The target is SPICUR_07695, a UPF0102 family protein from Gammaproteobacteria, represented here by a sequence that may be a single domain. The binder is a nanobody of 121 residues, numbered sequentially rather than by an antibody convention.

Target sequence: MNETPRARGAAAEDHALHYLQREGLRLKTRNFRIRRGEIDLIMEDNGEIVFVEVRARQSSRFGDGIDSITVAKRRRLIAAARAWLQRQRDEPMTRFDVIAVEPNTHQVEWIRDAFHADD

Starting nanobody: QVQLVESGGGLVQAGGSLRLSCAASGFTFRIINNAWYRQAPGKEREWVAAILVRTGKTRYADSVKGRFTISRDNAKNTVYLQMNSLKPEDTAVYYCNVIVNGGGRVLRQYWGQGTQVTVSA

Computed backbone of the complex, before any changes:
Amino acid sequence: MNETPRARGAAAEDHALHYLQREGLRLKTRNFRIRRGEIDLIMEDNGEIVFVEVRARQSSRFGDGIDSITVAKRRRLIAAARAWLQRQRDEPMTRFDVIAVEPNTHQVEWIRDAFHADD
Amino acid sequence: QVQLVESGGGLVQAGGSLRLSCAASGFTFRIINNAWYRQAPGKEREWVAAILVRTGKTRYADSVKGRFTISRDNAKNTVYLQMNSLKPEDTAVYYCNVIVNGGGRVLRQYWGQGTQVTVSA
Repeated sequence: MNETPRARGAAAEDHALHYLQREGLRLKTRNFRIRRGEIDLIMEDNGEIVFVEVRARQSSRFGDGIDSITVAKRRRLIAAARAWLQRQRDEPMTRFDVIAVEPNTHQVEWIRDAFHADD
Repeated sequence: QVQLVESGGGLVQAGGSLRLSCAASGFTFRIINNAWYRQAPGKEREWVAAILVRTGKTRYADSVKGRFTISRDNAKNTVYLQMNSLKPEDTAVYYCNVIVNGGGRVLRQYWGQGTQVTVSA
């Protein structure tokens, strides 16, 4: 029996959060939304803010976790990131990461610096 | 045809050095991010180092900081990993990885075939 897409996404997000916390990152915000964008997890890594897109991987092959991330998806992430940063008093260093979680094995592919706002 | 070709692996004694290269060819779009990963027998593939092509910014896994240096020759479309003070724990197949902003401006990852690094005690 397959989980619904929403349940599968929520399970992947929880797993990604715990994985990143075990790796030493600290949660700042989850499920941050504005009208034109959203970010699944906002973490802190040694003073750097990490905007994380979490995906349930569609195949079992390692290394395809960012395949098909579109310009439109990246624009929404960047818009949400800028909105979140405007609420902060400082100007921290930032990056965008992708976590792909295999729904059956929970194997994680962590792609650091998957793209830049100016790309 | 897109290709990533790693070279420079081999057998070295602990405390020694190796320099890995990864030459990229056949890409019609610019590489955004170059990274090295490694996989030891019986372990999951782990991220080692990355360089952002536009800015030159580098990042390293904690286990290699201070010993490994990633660099890139943009004219040759080649990334390097200088590995100093090698330890037996660094024994692995090392894989080159790139992220490109591909056709239709969709992100894509590509992987090399890997090069073996063996560090003897």

The site centres on two target loops, F62 to T70 and R112 to D119, bordered by helix residues V71 and R74 and strand residues including E48, R95 and E109. All structures and outcomes are computed predictions, with no laboratory measurement behind them. Each variant is built on and compared with the working design, the best obtained up to that point.

## Variant 1: N101R+L107I

N101R+L107I leaves the nanobody a much weaker predicted binder and is not kept. In CDR3, N101 hydrogen bonds to target R74, while L107 lies against I66, I69, R74 and F115 and pairs its backbone with I69. The variant cannot be placed reliably. Arginine may repel R74, or isoleucine may fit poorly, but the changes are not separated.

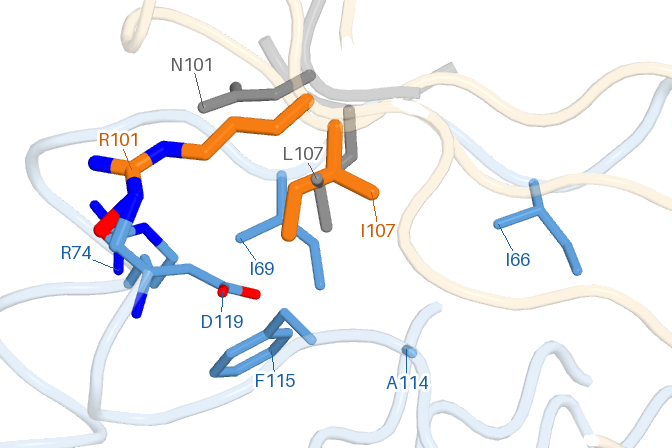
N101R+L107I near target I66, I69, R74 and F115, with old side chains gray, new ones orange and target residues blue. Throughout, dashed lines are the polar contacts of just the one model drawn; only those that persist from model to model count as bonds in the text.

## Variant 2: I99Q

The computed effect of I99Q on binding is strongly unfavorable. I99, in CDR3, rests against target I66 and A114. Although no dependable structure emerges with glutamine, a polar amide probably suits this hydrophobic patch poorly.

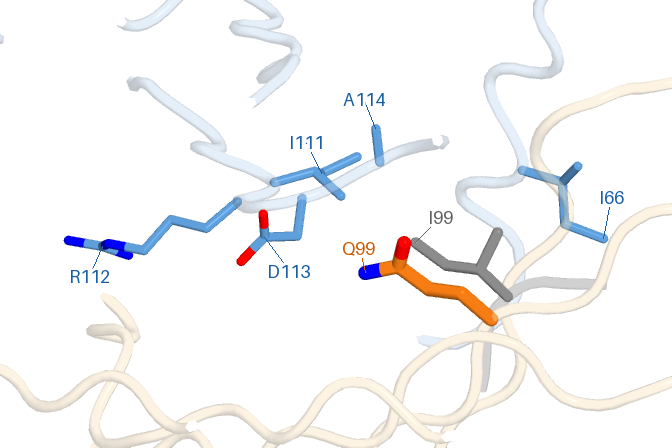
I99Q near target I66 and A114.

## Variant 3: N33Q

When N33Q is introduced into the working design, predicted binding is greatly weakened. N33, in CDR1, hydrogen bonds to the target backbone at R112 and D113. Glutamine carries the same amide one carbon farther out and may miss that geometry, but its complex is too uncertain to tell.

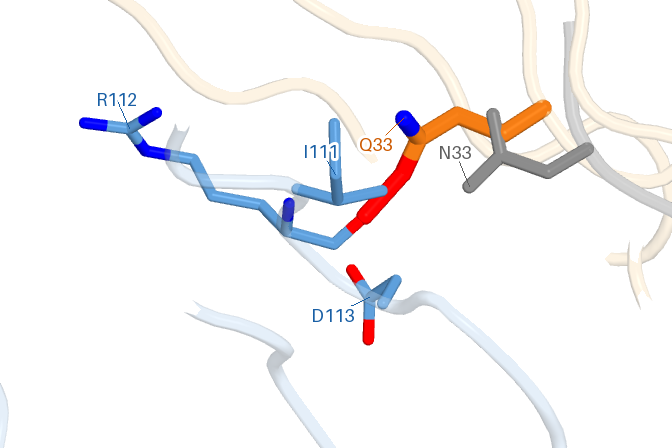
N33Q near target R112 and D113.

## Variant 4: L52P

L52P leaves the nanobody a stronger predicted binder and is carried forward. Both residues at this CDR2 position touch target D113, but contacts appear elsewhere: the binder's I32, Y37 and R54 now meet target F115, F62 and H116, respectively. The compact, rigid proline may let the surrounding surface settle closer.

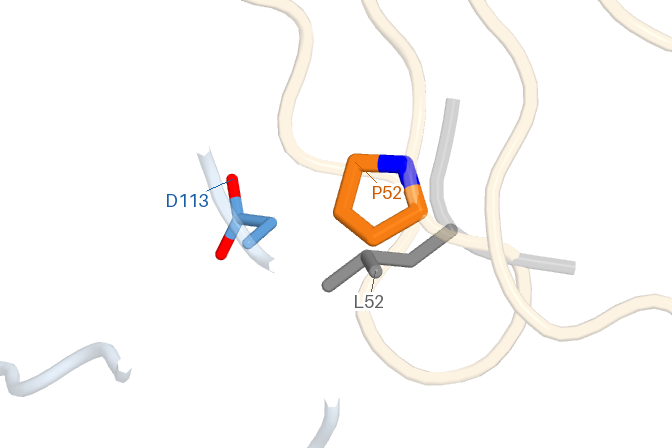
L52P beside target D113.

## Variant 5: R54T+K57R

The computed effect of R54T+K57R on binding is favorable, and both CDR2 changes join the working design. Threonine keeps the contact with target H116 and exchanges arginine's contact with D118 for a hydrogen bond to D119, while the neighbouring binder residue T55 also reaches H116. Position 57 gives up a salt bridge with target E48 and lies against M93. A closer fit may outweigh the lost charge pair, though neither change can be credited alone.

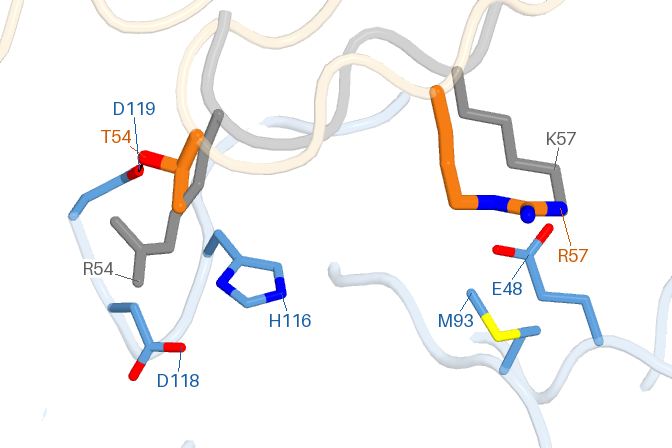
R54T+K57R near target E48, M93, H116, D118 and D119.

## Variant 6: P52R+N101E

With P52R+N101E in the working design, predicted binding is greatly weakened. R52 forms salt bridges with target D113 and D119, and E101 forms one with R74 while approaching the like-charged D119. However, the nanobody shifts: its I32 leaves F115 and D119, and its N33 loses the bond to the R112 backbone. The new charge pairs apparently fail to compensate for this displacement.

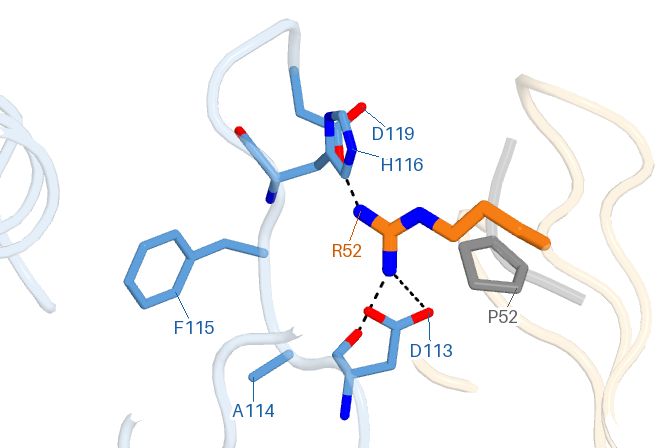
P52R near target D113, F115 and D119.

## Variant 7: R59H+R105N

R59H+R105N makes the nanobody a far weaker binder in the prediction. R59, in CDR2, forms salt bridges with target E48 and D113 despite the nearby positive R95. Histidine retains only contact with D113, including a hydrogen bond, and binder N33 again loses the R112 backbone. Since N105 preserves the CDR3 backbone bond to target V71, the lost salt bridges are the likelier cause.

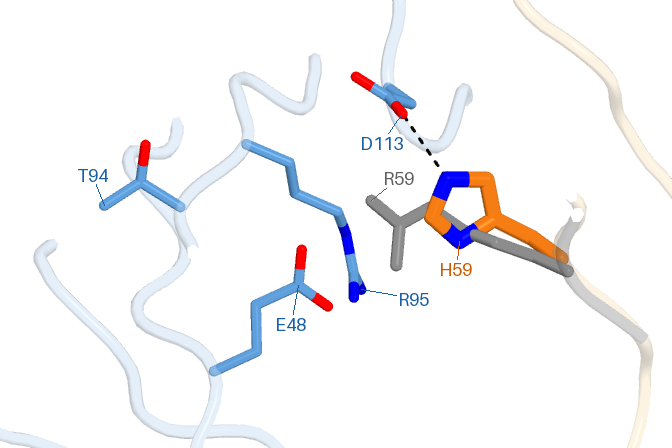
R59H near target E48, R95 and D113.

## Variant 8: I32A+R59K

For I32A+R59K, the modelled effect on binding is strongly unfavorable, and no trustworthy complex results. Alanine removes most of the CDR1 side chain that touches target F115 and D119. Lysine keeps the charge at position 59 but lacks the broad guanidinium group that may help span E48 and D113. Either loss could be responsible.

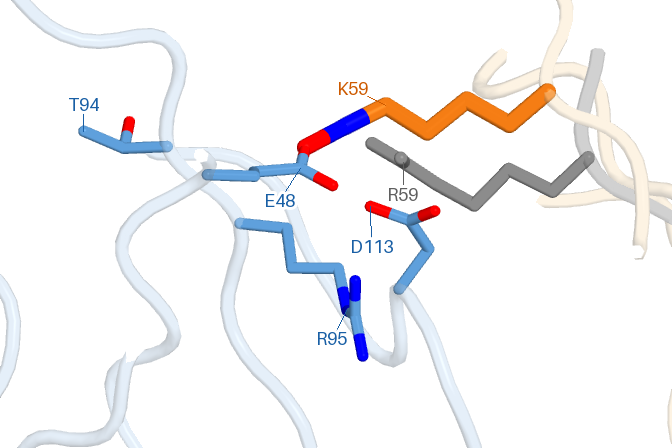
R59K near target E48, R95 and D113.

## Variant 9: R105F+R108V

When R105F+R108V enters the working design, predicted binding is weakened. F105 lies against target S68 and T70, and the backbone bond to V71 passes to binder G104. Position 108 is marginal with either side chain. CDR3 appears to rearrange at a cost, since I99 leaves target I66 and A114 and N101 loses its bond to R74.

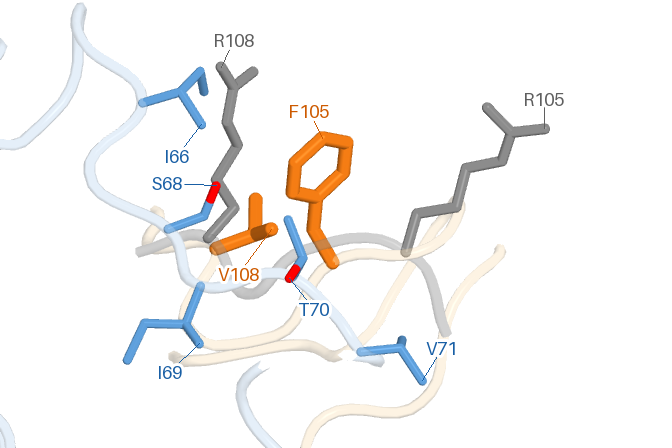
R105F+R108V near target I66, S68, T70 and V71.

## Variant 10: L107H+Q109L

L107H+Q109L yields a much weaker predicted binder. Histidine gains a hydrogen bond to the target's A114 backbone but loses both the side-chain contact and the backbone pairing with I69. Leucine at 109 touches I66 and I111 but cannot reproduce glutamine's hydrogen bonds to E109 and the G63 backbone. Binder N101 also releases R74. Both changes plausibly loosen CDR3.

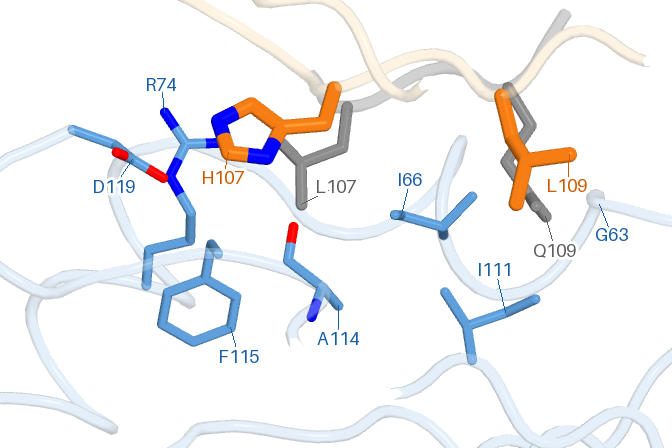
L107H+Q109L near target G63, I66, R74, I111 and F115.

## Variant 11: N33R+V106S

The predicted effect of N33R+V106S on binding is favorable, and the working design takes up both changes. R33 keeps the hydrogen bond to the target's R112 backbone and lies along D113, whose negative charge may suit it. Because arginine is accepted, length alone cannot explain the N33Q result. In CDR3, serine trades valine's contacts with S68, I69 and T70 for a hydrogen bond to the D67 backbone, while binder R105 loses its backbone bond to V71. Which change brings the gain is unresolved.

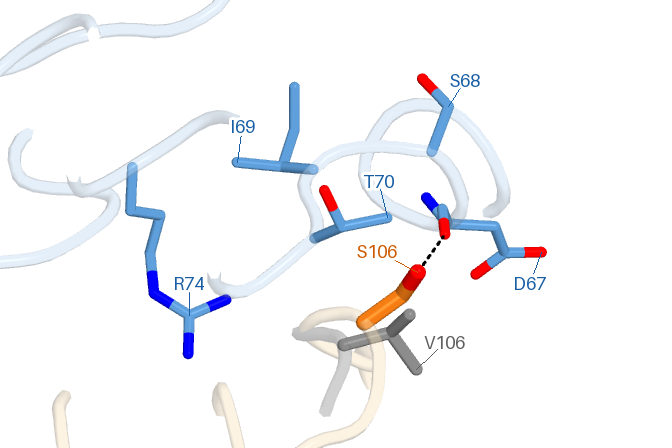
V106S near target D67, S68, I69 and T70.

## Variant 12: N101E

When N101E is introduced alone, predicted binding is essentially unchanged, and N101 stays. The hydrogen bond to target R74 becomes a salt bridge, but binder S106 loses D67, and binder R105 draws near V71 and the like-charged R74. Gains and losses may cancel. This points toward P52R as the main liability in variant 6, although the backgrounds differ.

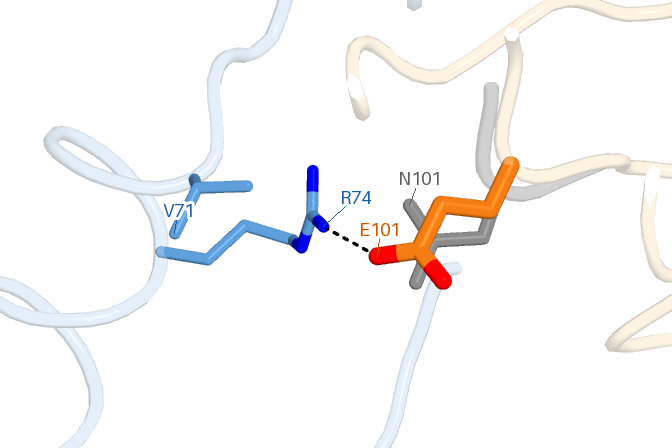
N101E near target V71 and R74.

## Variant 13: I32W

I32W leaves the nanobody a far weaker predicted binder. Tryptophan meets target H116 instead of F115 and D119. The binder also loses the bonds from T54 to D119 and from N101 to R74, along with the contact between T55 and H116. The large ring probably crowds a space that accommodates isoleucine.

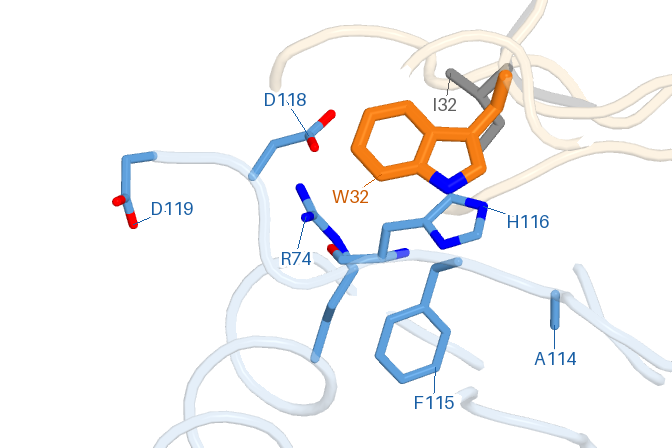
I32W near target R74, F115, H116 and D119.

## Variant 14: T54R+R105G

The computed effect of T54R+R105G on binding is unfavorable. Restoring R54 creates a salt bridge with target D118 but sacrifices threonine's contacts with H116 and D119, and framework residue Y37 parts from target F62. R105 only grazes the target, and glycine makes a backbone hydrogen bond to R74. The contacts implicate position 54, although added CDR3 flexibility could contribute.

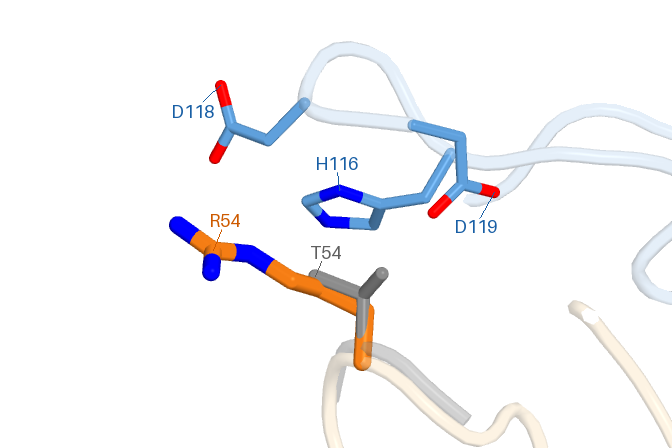
T54R near target H116, D118 and D119.

## Variant 15: P52R+R105G

Adding P52R+R105G to the working design weakens predicted binding. R52 again forms salt bridges with target D113 and D119, and G105 again bonds to R74. Meanwhile, binder T54 loses H116 and D119, and Y37 loses F62. As in variant 6, a long side chain at 52 seems to disturb its neighbours, though it is not tested alone.

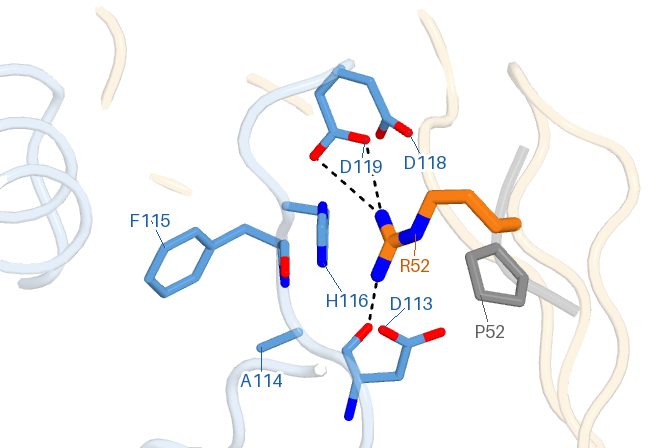
P52R near target D113, F115, H116 and D119.

## Variant 16: R33T+T54R

R33T+T54R gives a much weaker predicted binder. T33 hydrogen bonds to the target backbone at D113 rather than R112. R54 forms a salt bridge with D119 but leaves H116, and binder Y37 again loses F62. The added salt bridge seems insufficient to offset these losses.

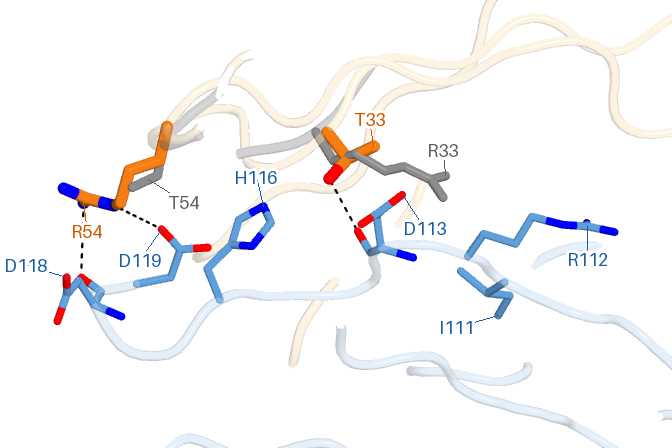
R33T+T54R near target R112, D113, H116, D118 and D119.

## The resulting design

The best design overall is variant 11, which carries N33R+L52P+R54T+K57R+V106S. Its interface is modelled with confidence, and it is predicted to bind far better than the starting nanobody.

Final nanobody: QVQLVESGGGLVQAGGSLRLSCAASGFTFRIIRNAWYRQAPGKEREWVAAIPVTTGRTRYADSVKGRFTISRDNAKNTVYLQMNSLKPEDTAVYYCNVIVNGGGRSLRQYWGQGTQVTVSA

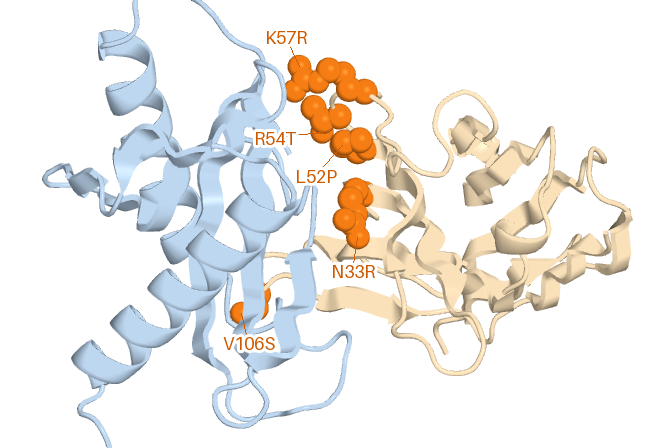
The final complex, with the target pale blue, the binder pale orange and side chains that differ from the start as orange spheres.

The predictions favor aliphatic side chains at binder positions 32, 99 and 107, covering target I66, I69, A114 and F115, with framework Y37, R45 and W111 against F62. Around this core, they favor R33 at the R112 backbone, R59 between E48 and D113, Q109 bonding to G63 and E109, and asparagine or glutamate at 101 facing R74. Compact P52 and T54 suit the target's D113 to D119 stretch, while R57 and S106 are supported only as members of paired changes. The predictions argue against a polar residue at 99, a bulky ring at 32 and, less conclusively, arginine at 52 or 54, where salt bridges repeatedly come at the expense of neighbouring contacts.